Design review of a minibinder against a RidA family protein

The site on this alphaproteobacterial RidA family protein posed a mixed chemical problem. It offered an exposed strand edge with backbone groups available for hydrogen bonding, nonpolar side chains to be covered, and charges of both signs on either side. A 75-residue minibinder had to accommodate all of these in one pose.

Target sequence: MIRRFPGNRTGRCGAVVHNGLVYAVATDTSSANGIEMQTRKALAELESQLAEAGSGKSGLLQATVYLRNMDDKAAMDAVWCDWIGCQDNWPQRACVGTDLAGNDLIEIVVTAAVLD

Starting binder sequence: GPITVLLVRRDGRLYVLVGAPDADIPAANEIARELKRRYEGQGYDVAVVRSDDPNPAALLRAHRAVVALEARQRR

Predicted starting complex, target first:
Amino acid sequence: MIRRFPGNRTGRCGAVVHNGLVYAVATDTSSANGIEMQTRKALAELESQLAEAGSGKSGLLQATVYLRNMDDKAAMDAVWCDWIGCQDNWPQRACVGTDLAGNDLIEIVVTAAVLD
Amino acid sequence: GPITVLLVRRDGRLYVLVGAPDADIPAANEIARELKRRYEGQGYDVAVVRSDDPNPAALLRAHRAVVALEARQRR
């Protein structure tokens, strides 16, 4: 059974759960200035979506981090590494540079396991 | 270290794909900016895709991920 958790936009959910897996996407909808704040807010949104779906950072399996500017990678990584913490939480991760919508500097797309 | 460049035409766009490890990010950024300027000057509609992995297969996966992301954002 597919479980769907509402988001703010027509035509898409905040998170989807199927077969014990969580699929979620997070950005900073407030469009804060600078990569550090946008990363913190995107991770806070992600954490909220994972928790609603019965998961958390310890359930992360795979993450793709999209950056508007790859020069921001080191600053993004500092915030990410502080947030993800213990090695037992570390997902497989790719970092990809591409244009993003609006003023978004970062978008995070993940797959996670539902936790017991 | 190695910097990988691939060019892919898709849906009327020229994708300039540049992959490099962290140590080479500044050089890879400059290469991507130069190629974008060059091909736009020739009339192409250019999109740049970057990857932090110089492996060509990883760079092509990054390209496919970006195409999917772009499609999602249009909704």
């Amino acid at each position: 059974m597919i479980r769907r958790f509402p988001g703010n936009r027509t035509g898409r959910c905040g998170a989807v759960v199927h077969n014990g897996l969580v699929y979620a996407v997070a950005t900073d909808t407030s469009s804060a200035n600078g990569i550090e704040m946008q990363t913190r807010k995107a991770l806070a949104e992600l954490e909220s979506q994972l928790a609603e779906a019965g998961s958390g950072k310890s359930g992360l399996l795979q993450a793709t981090v999209y950056l508007r500017n790859m020069d921001d990678k080191a600053a993004m990584d500092a915030v990410w590494c502080d947030w993800i913490g213990c090695q037992d939480n570390w997902p497989q991760r790719a970092c990809v540079g591409t244009d993003l919508a609006g003023n978004d500097l970062i978008e995070i797309v993940v797959t996670a396991a539902v936790l017991d | 270290g190695p910097i990988t460049v691939l060019l892919v035409r898709r849906d009327g766009r020229l994708y300039v794909l540049v992959g490099a490890p962290d140590a080479d990010i500044p050089a890879a950024n400059e290469i991507a900016r130069e190629l974008k300027r060059r091909y736009e000057g020739q009339g192409y509609d250019v999109a740049v895709v970057r990857s932090d992995d110089p492996n060509p297969a990883a760079l092509l996966r990054a390209h496919r991920a970006v195409v999917a992301l772009e499609a999602r954002q249009r909704r």

In the starting complex, binder R50 and D52 paired backbone to backbone with target G97 and C95. The binder's first helix met target M70, D71 and K73, while its second helix lay across target Y66, V96 and T98 and reached R12 and E107. All structures and binding changes described here were computed, and none was measured. Each variant was made from, and compared with, the best design so far, called the template.

The I25K variant was predicted to lose much of its affinity. In the binder's first helix, I25 had rested against target M70 and K73, whereas with lysine no reliable pose emerged. The change probably removed nonpolar cover from the methionine while placing a positive charge beside the target's lysine.

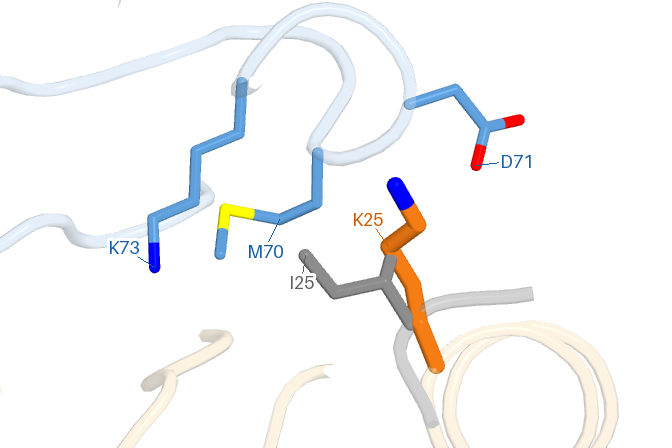
I25K near target M70, D71 and K73, with the old side chain gray, the new one orange and target residues blue. The close-ups each come from a single predicted structure, whose polar contacts are dashed; the text goes by what most predictions agree on, which may be fewer bonds.

Against the template, Q73L came out weaker in the prediction. Binder Q73, late in the second helix, had grazed target R12, L100, A101 and E107, and leucine kept only a faint touch on R12. A polar amide may have suited this partly charged rim better, although such light contacts were thin evidence.

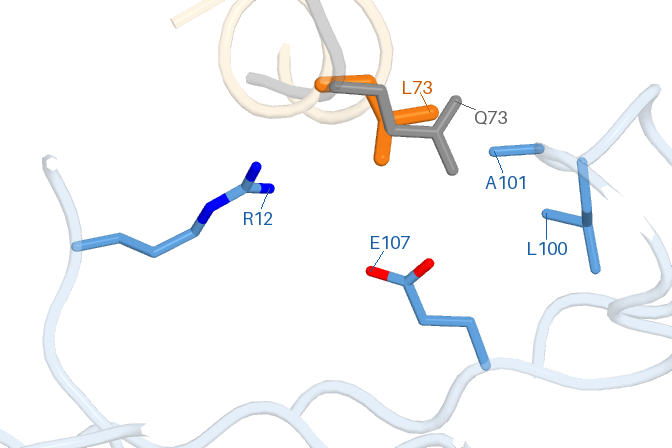
Q73L with target R12, L100, A101 and E107.

With S51H, the modelled binder held the target more loosely. The serine, in the binder's third strand, had only brushed target M70 and C95. Histidine packed against target A94 and V96 and hydrogen-bonded to the C95 backbone, but binder A65 lost its contact with target Y66. The larger ring seemed to win local contacts at the expense of the second helix's fit.

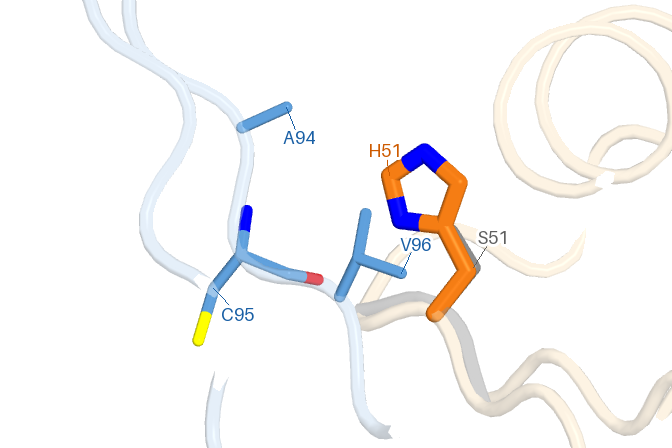
S51H with target A94, C95 and V96.

The R75M variant was expected to keep about the same affinity. The binder's C-terminal arginine had no lasting target contact, and methionine merely skimmed target G11, so little was given up or gained. The template stayed as it was.

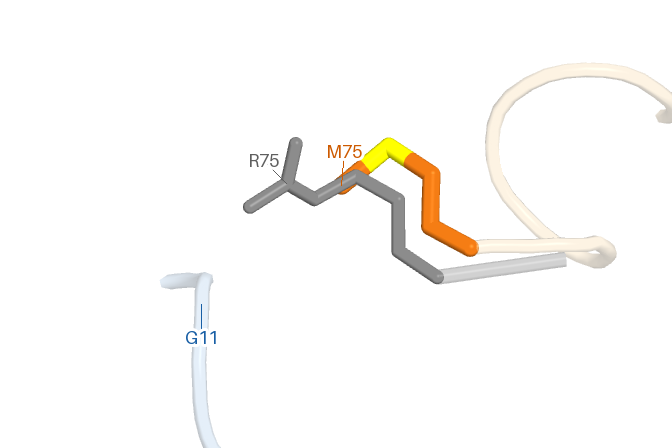
R75M with target G11.

Set beside the template, V48M was computed to be roughly equivalent. Both side chains, on the binder's third strand, made only glancing contact with target G97 and T98. The extra length found nothing further to hold, and the change was not kept.

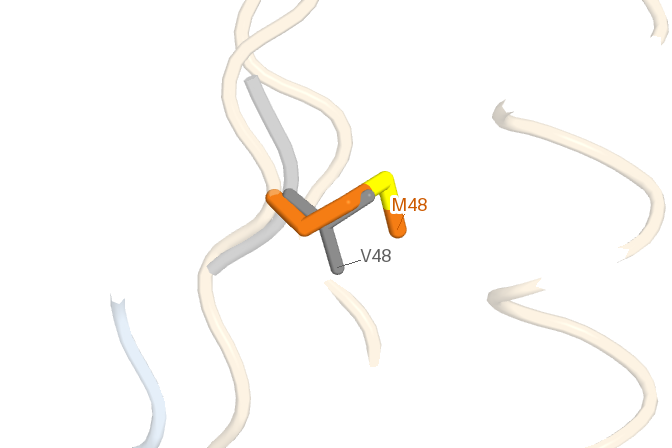
V48M, with no target residue close enough to be drawn.

For D22S, the prediction was looser binding. Binder D22, in a loop, had packed against target K73 and formed a salt bridge with it, despite lying near the like charge of target D77. Serine offered K73 only a hydrogen bond, and the salt bridge from binder R72 to target E107 also disappeared. The charge pairing was apparently worth more than relief from the nearby repulsion.

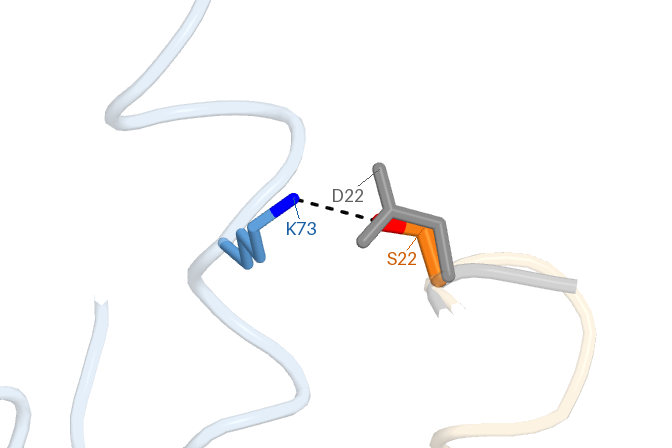
D22S with target K73.

The I25F variant was predicted to gain affinity and became the template. Phenylalanine packed on target M70 and K73 just as isoleucine had, perhaps covering them more broadly. Elsewhere, binder D22 no longer sat close to target D77, but binder D52 lost its packing and backbone hydrogen bond with target C95. These mixed shifts did not clearly account for the gain.

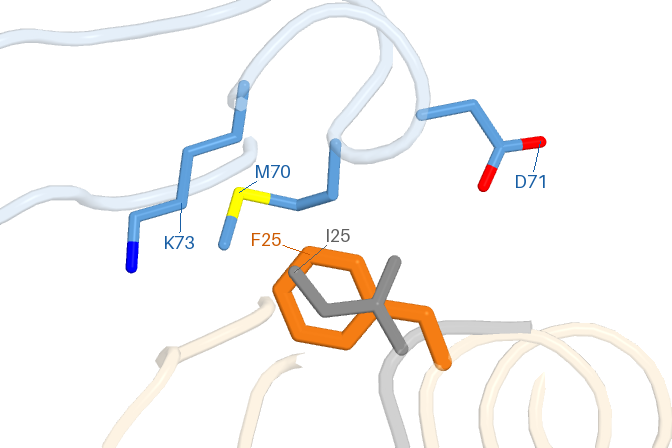
I25F with target M70, D71 and K73.

Compared with this F25 template, L6R was far weaker in the model. L6, in the binder's first strand, had made no consistent contact with the target, yet the arginine variant could not be placed with confidence. Interface contacts did not explain this, but a charge in place of a nonpolar strand residue may have disturbed the binder's own fold.

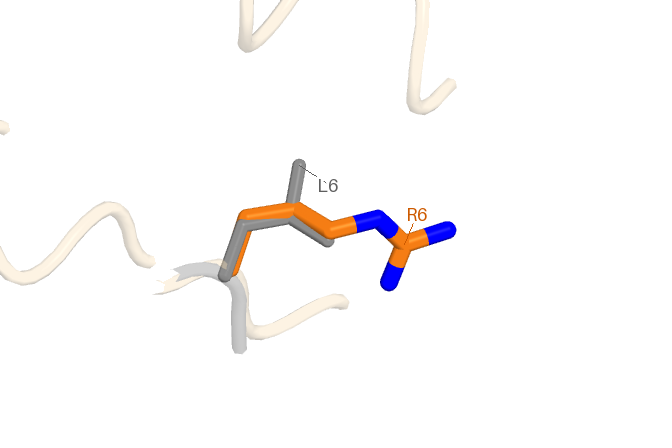
L6R, with no target residue close enough to be drawn.

With V66I, predicted binding was much looser. Binder V66, in the second helix, had packed on target T98, and isoleucine left the complex without a dependable pose. The chemistry was nearly unchanged, which suggested that the space could not take even one more carbon.

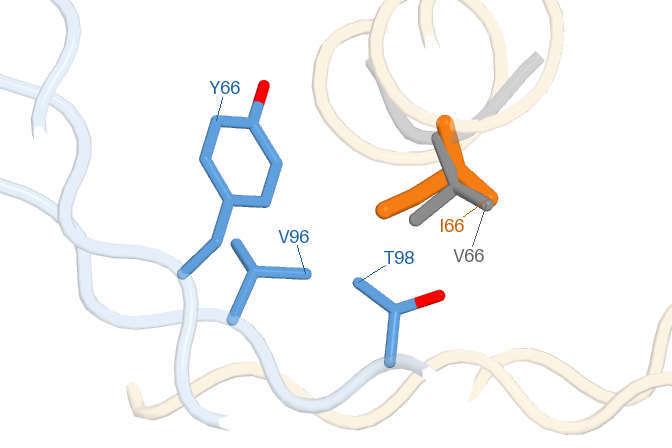
Binder V66I with target Y66, V96 and T98.

The A62V variant was expected to lose a great deal of affinity. A62, one turn earlier in the same binder helix, had sat against target V96, and valine gave no convincing complex. A branched side chain probably held the helix off the target strand where a methyl group had fitted.

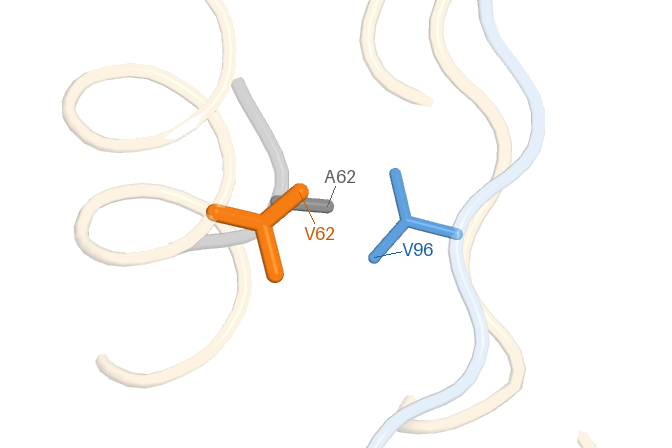
A62V with target V96.

Made together, N29S and R75V were computed to be stronger than the template, and both were carried forward. In the binder's first helix, serine kept the hydrogen bond that asparagine had made to target D71, using a shorter side chain. At the C-terminus, valine packed against target R9 and R12, where the binder's arginine had found no stable partner and may have been repelled. Neither change was tried alone, so the gain could not be assigned to either.

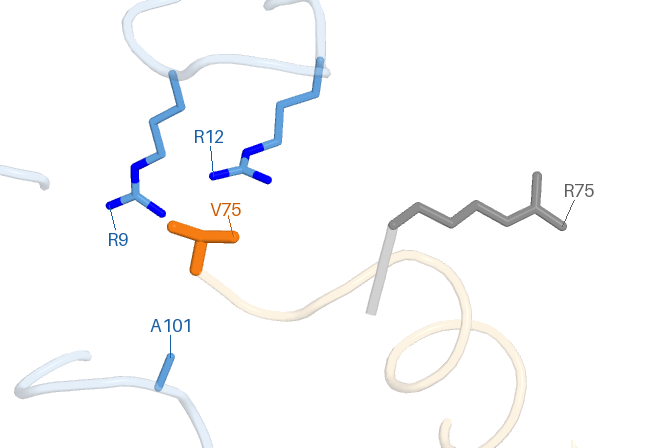
R75V with target R9, R12 and A101, the old binder laid onto the new pose.

For R50Y, the model indicated far looser binding. Like arginine, tyrosine on the binder's third strand packed on target M70 and G97 and kept the backbone hydrogen bond to G97. Binder D52 regained its backbone bond to target C95, and binder L69 and V75 picked up target E107 and G11. However, binder F25 lost target K73 and binder S29 lost its bond to target D71, suggesting that the ring had unsettled the first helix.

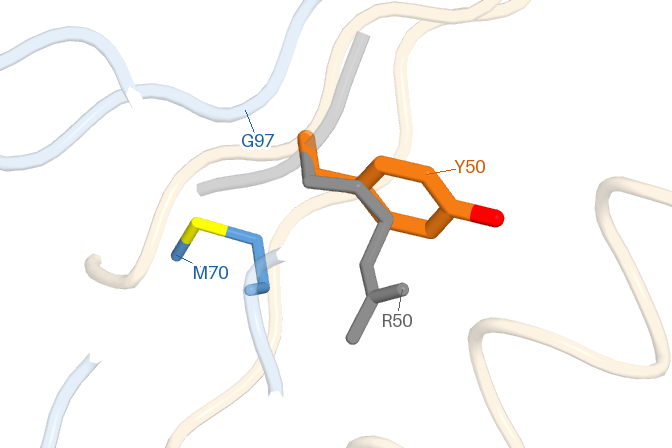
R50Y with target M70 and G97.

The L69D variant was predicted to lose affinity. Aspartate in the binder's second helix still touched target Y66, as leucine had, but brought a negative charge close to target E107. Binder D52 gained contact with target M70, Q73 a hydrogen bond to target E107, and V75 contact with target G11. These apparently did not offset the repulsion and the poorer nonpolar cover for the tyrosine.

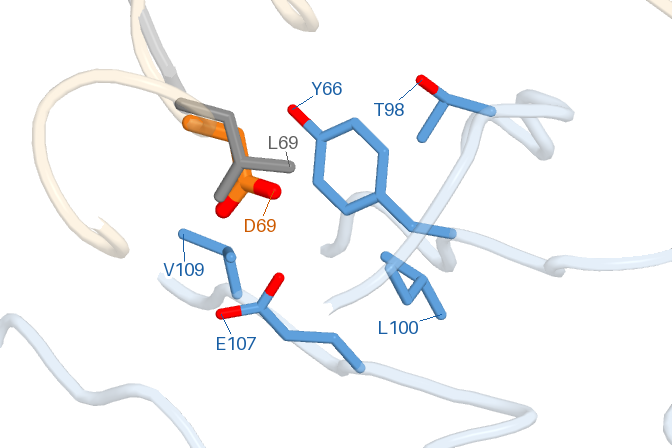
L69D with target Y66, T98, L100, E107 and V109.

Relative to the template, R50F was modelled as far weaker. Phenylalanine preserved arginine's contacts with target M70 and G97, and binder D52 recovered its backbone bond to target C95. But binder D22 came close to target D77 again, and the bond from binder S29 to target D71 was lost, as with tyrosine. The tyrosine hydroxyl was therefore unlikely to have been the problem.

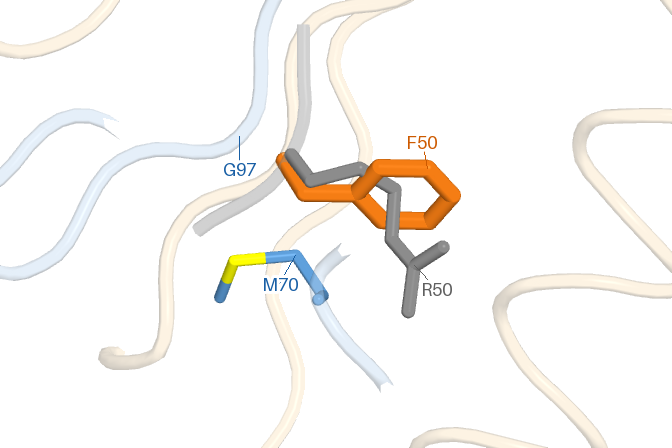
R50F with target M70 and G97.

With R50A, the binder was expected to hold the target much more loosely. Arginine's packing and backbone pairing at target M70 and G97 gave way to an uncertain pose. Ring bulk alone thus could not explain the losses at binder position 50. All three replacements lacked arginine's long, flexible chain and positive charge, and either may have mattered.

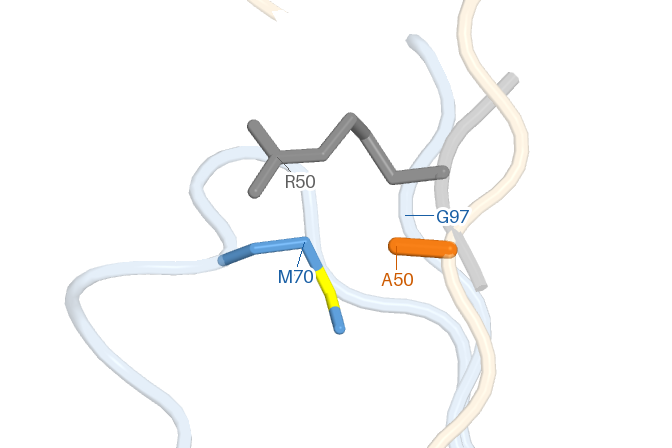
R50A with target M70 and G97.

The F25I variant was predicted to gain affinity and was kept. Isoleucine retained the packing on target M70 and K73, while binder D52 regained its backbone pairing with target C95 and added another hydrogen bond to that backbone. The smaller residue may have let the strands close more neatly. Since this reversed an earlier gain, the preference at binder position 25 appeared to depend on the background, which now included S29 and V75.

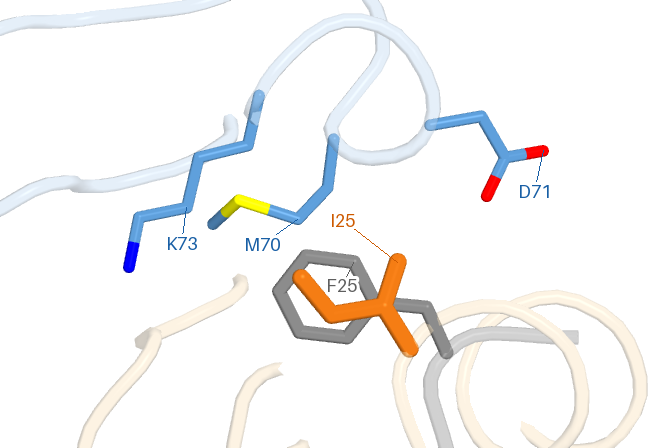
F25I with target M70, D71 and K73.

That variant was the best overall. It differed from the start only by N29S and R75V, had a confidently modelled interface, and was predicted to bind far better.

Final binder sequence: GPITVLLVRRDGRLYVLVGAPDADIPAASEIARELKRRYEGQGYDVAVVRSDDPNPAALLRAHRAVVALEARQRV

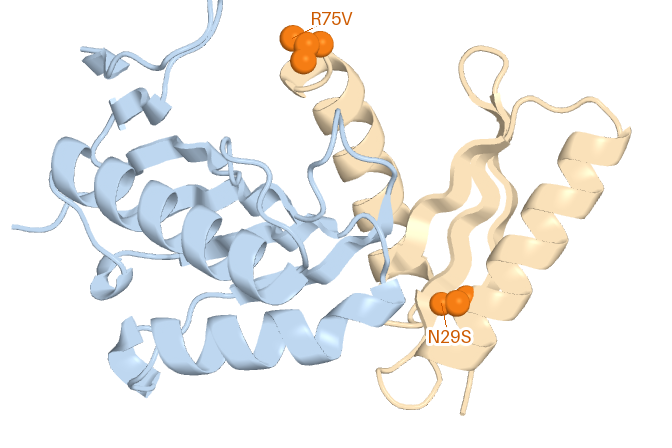
The final complex, with the target pale blue, the binder pale orange and the side chains that differ from the start as orange spheres.

The predictions favored a binder that paired with the target's strand edge at G97 and C95, with arginine at binder position 50 and a small residue at 51. Target K73 was best served by an acidic partner, supplied by binder D22 and D52. Target M70 called for nonpolar cover from position 25, with isoleucine preferred in the final background, and target D71 took a hydrogen bond from position 29. Serine there and valine at 75 were favored as a pair. Along the second helix, the predictions favored small, close-fitting A62 and V66 against target V96 and T98, nonpolar A65 and L69 against target Y66, and glutamine over leucine at 73. They disfavored added bulk at binder positions 51, 62 and 66, aromatic rings or alanine at 50, like charges beside target K73 or E107, and arginine in place of binder L6.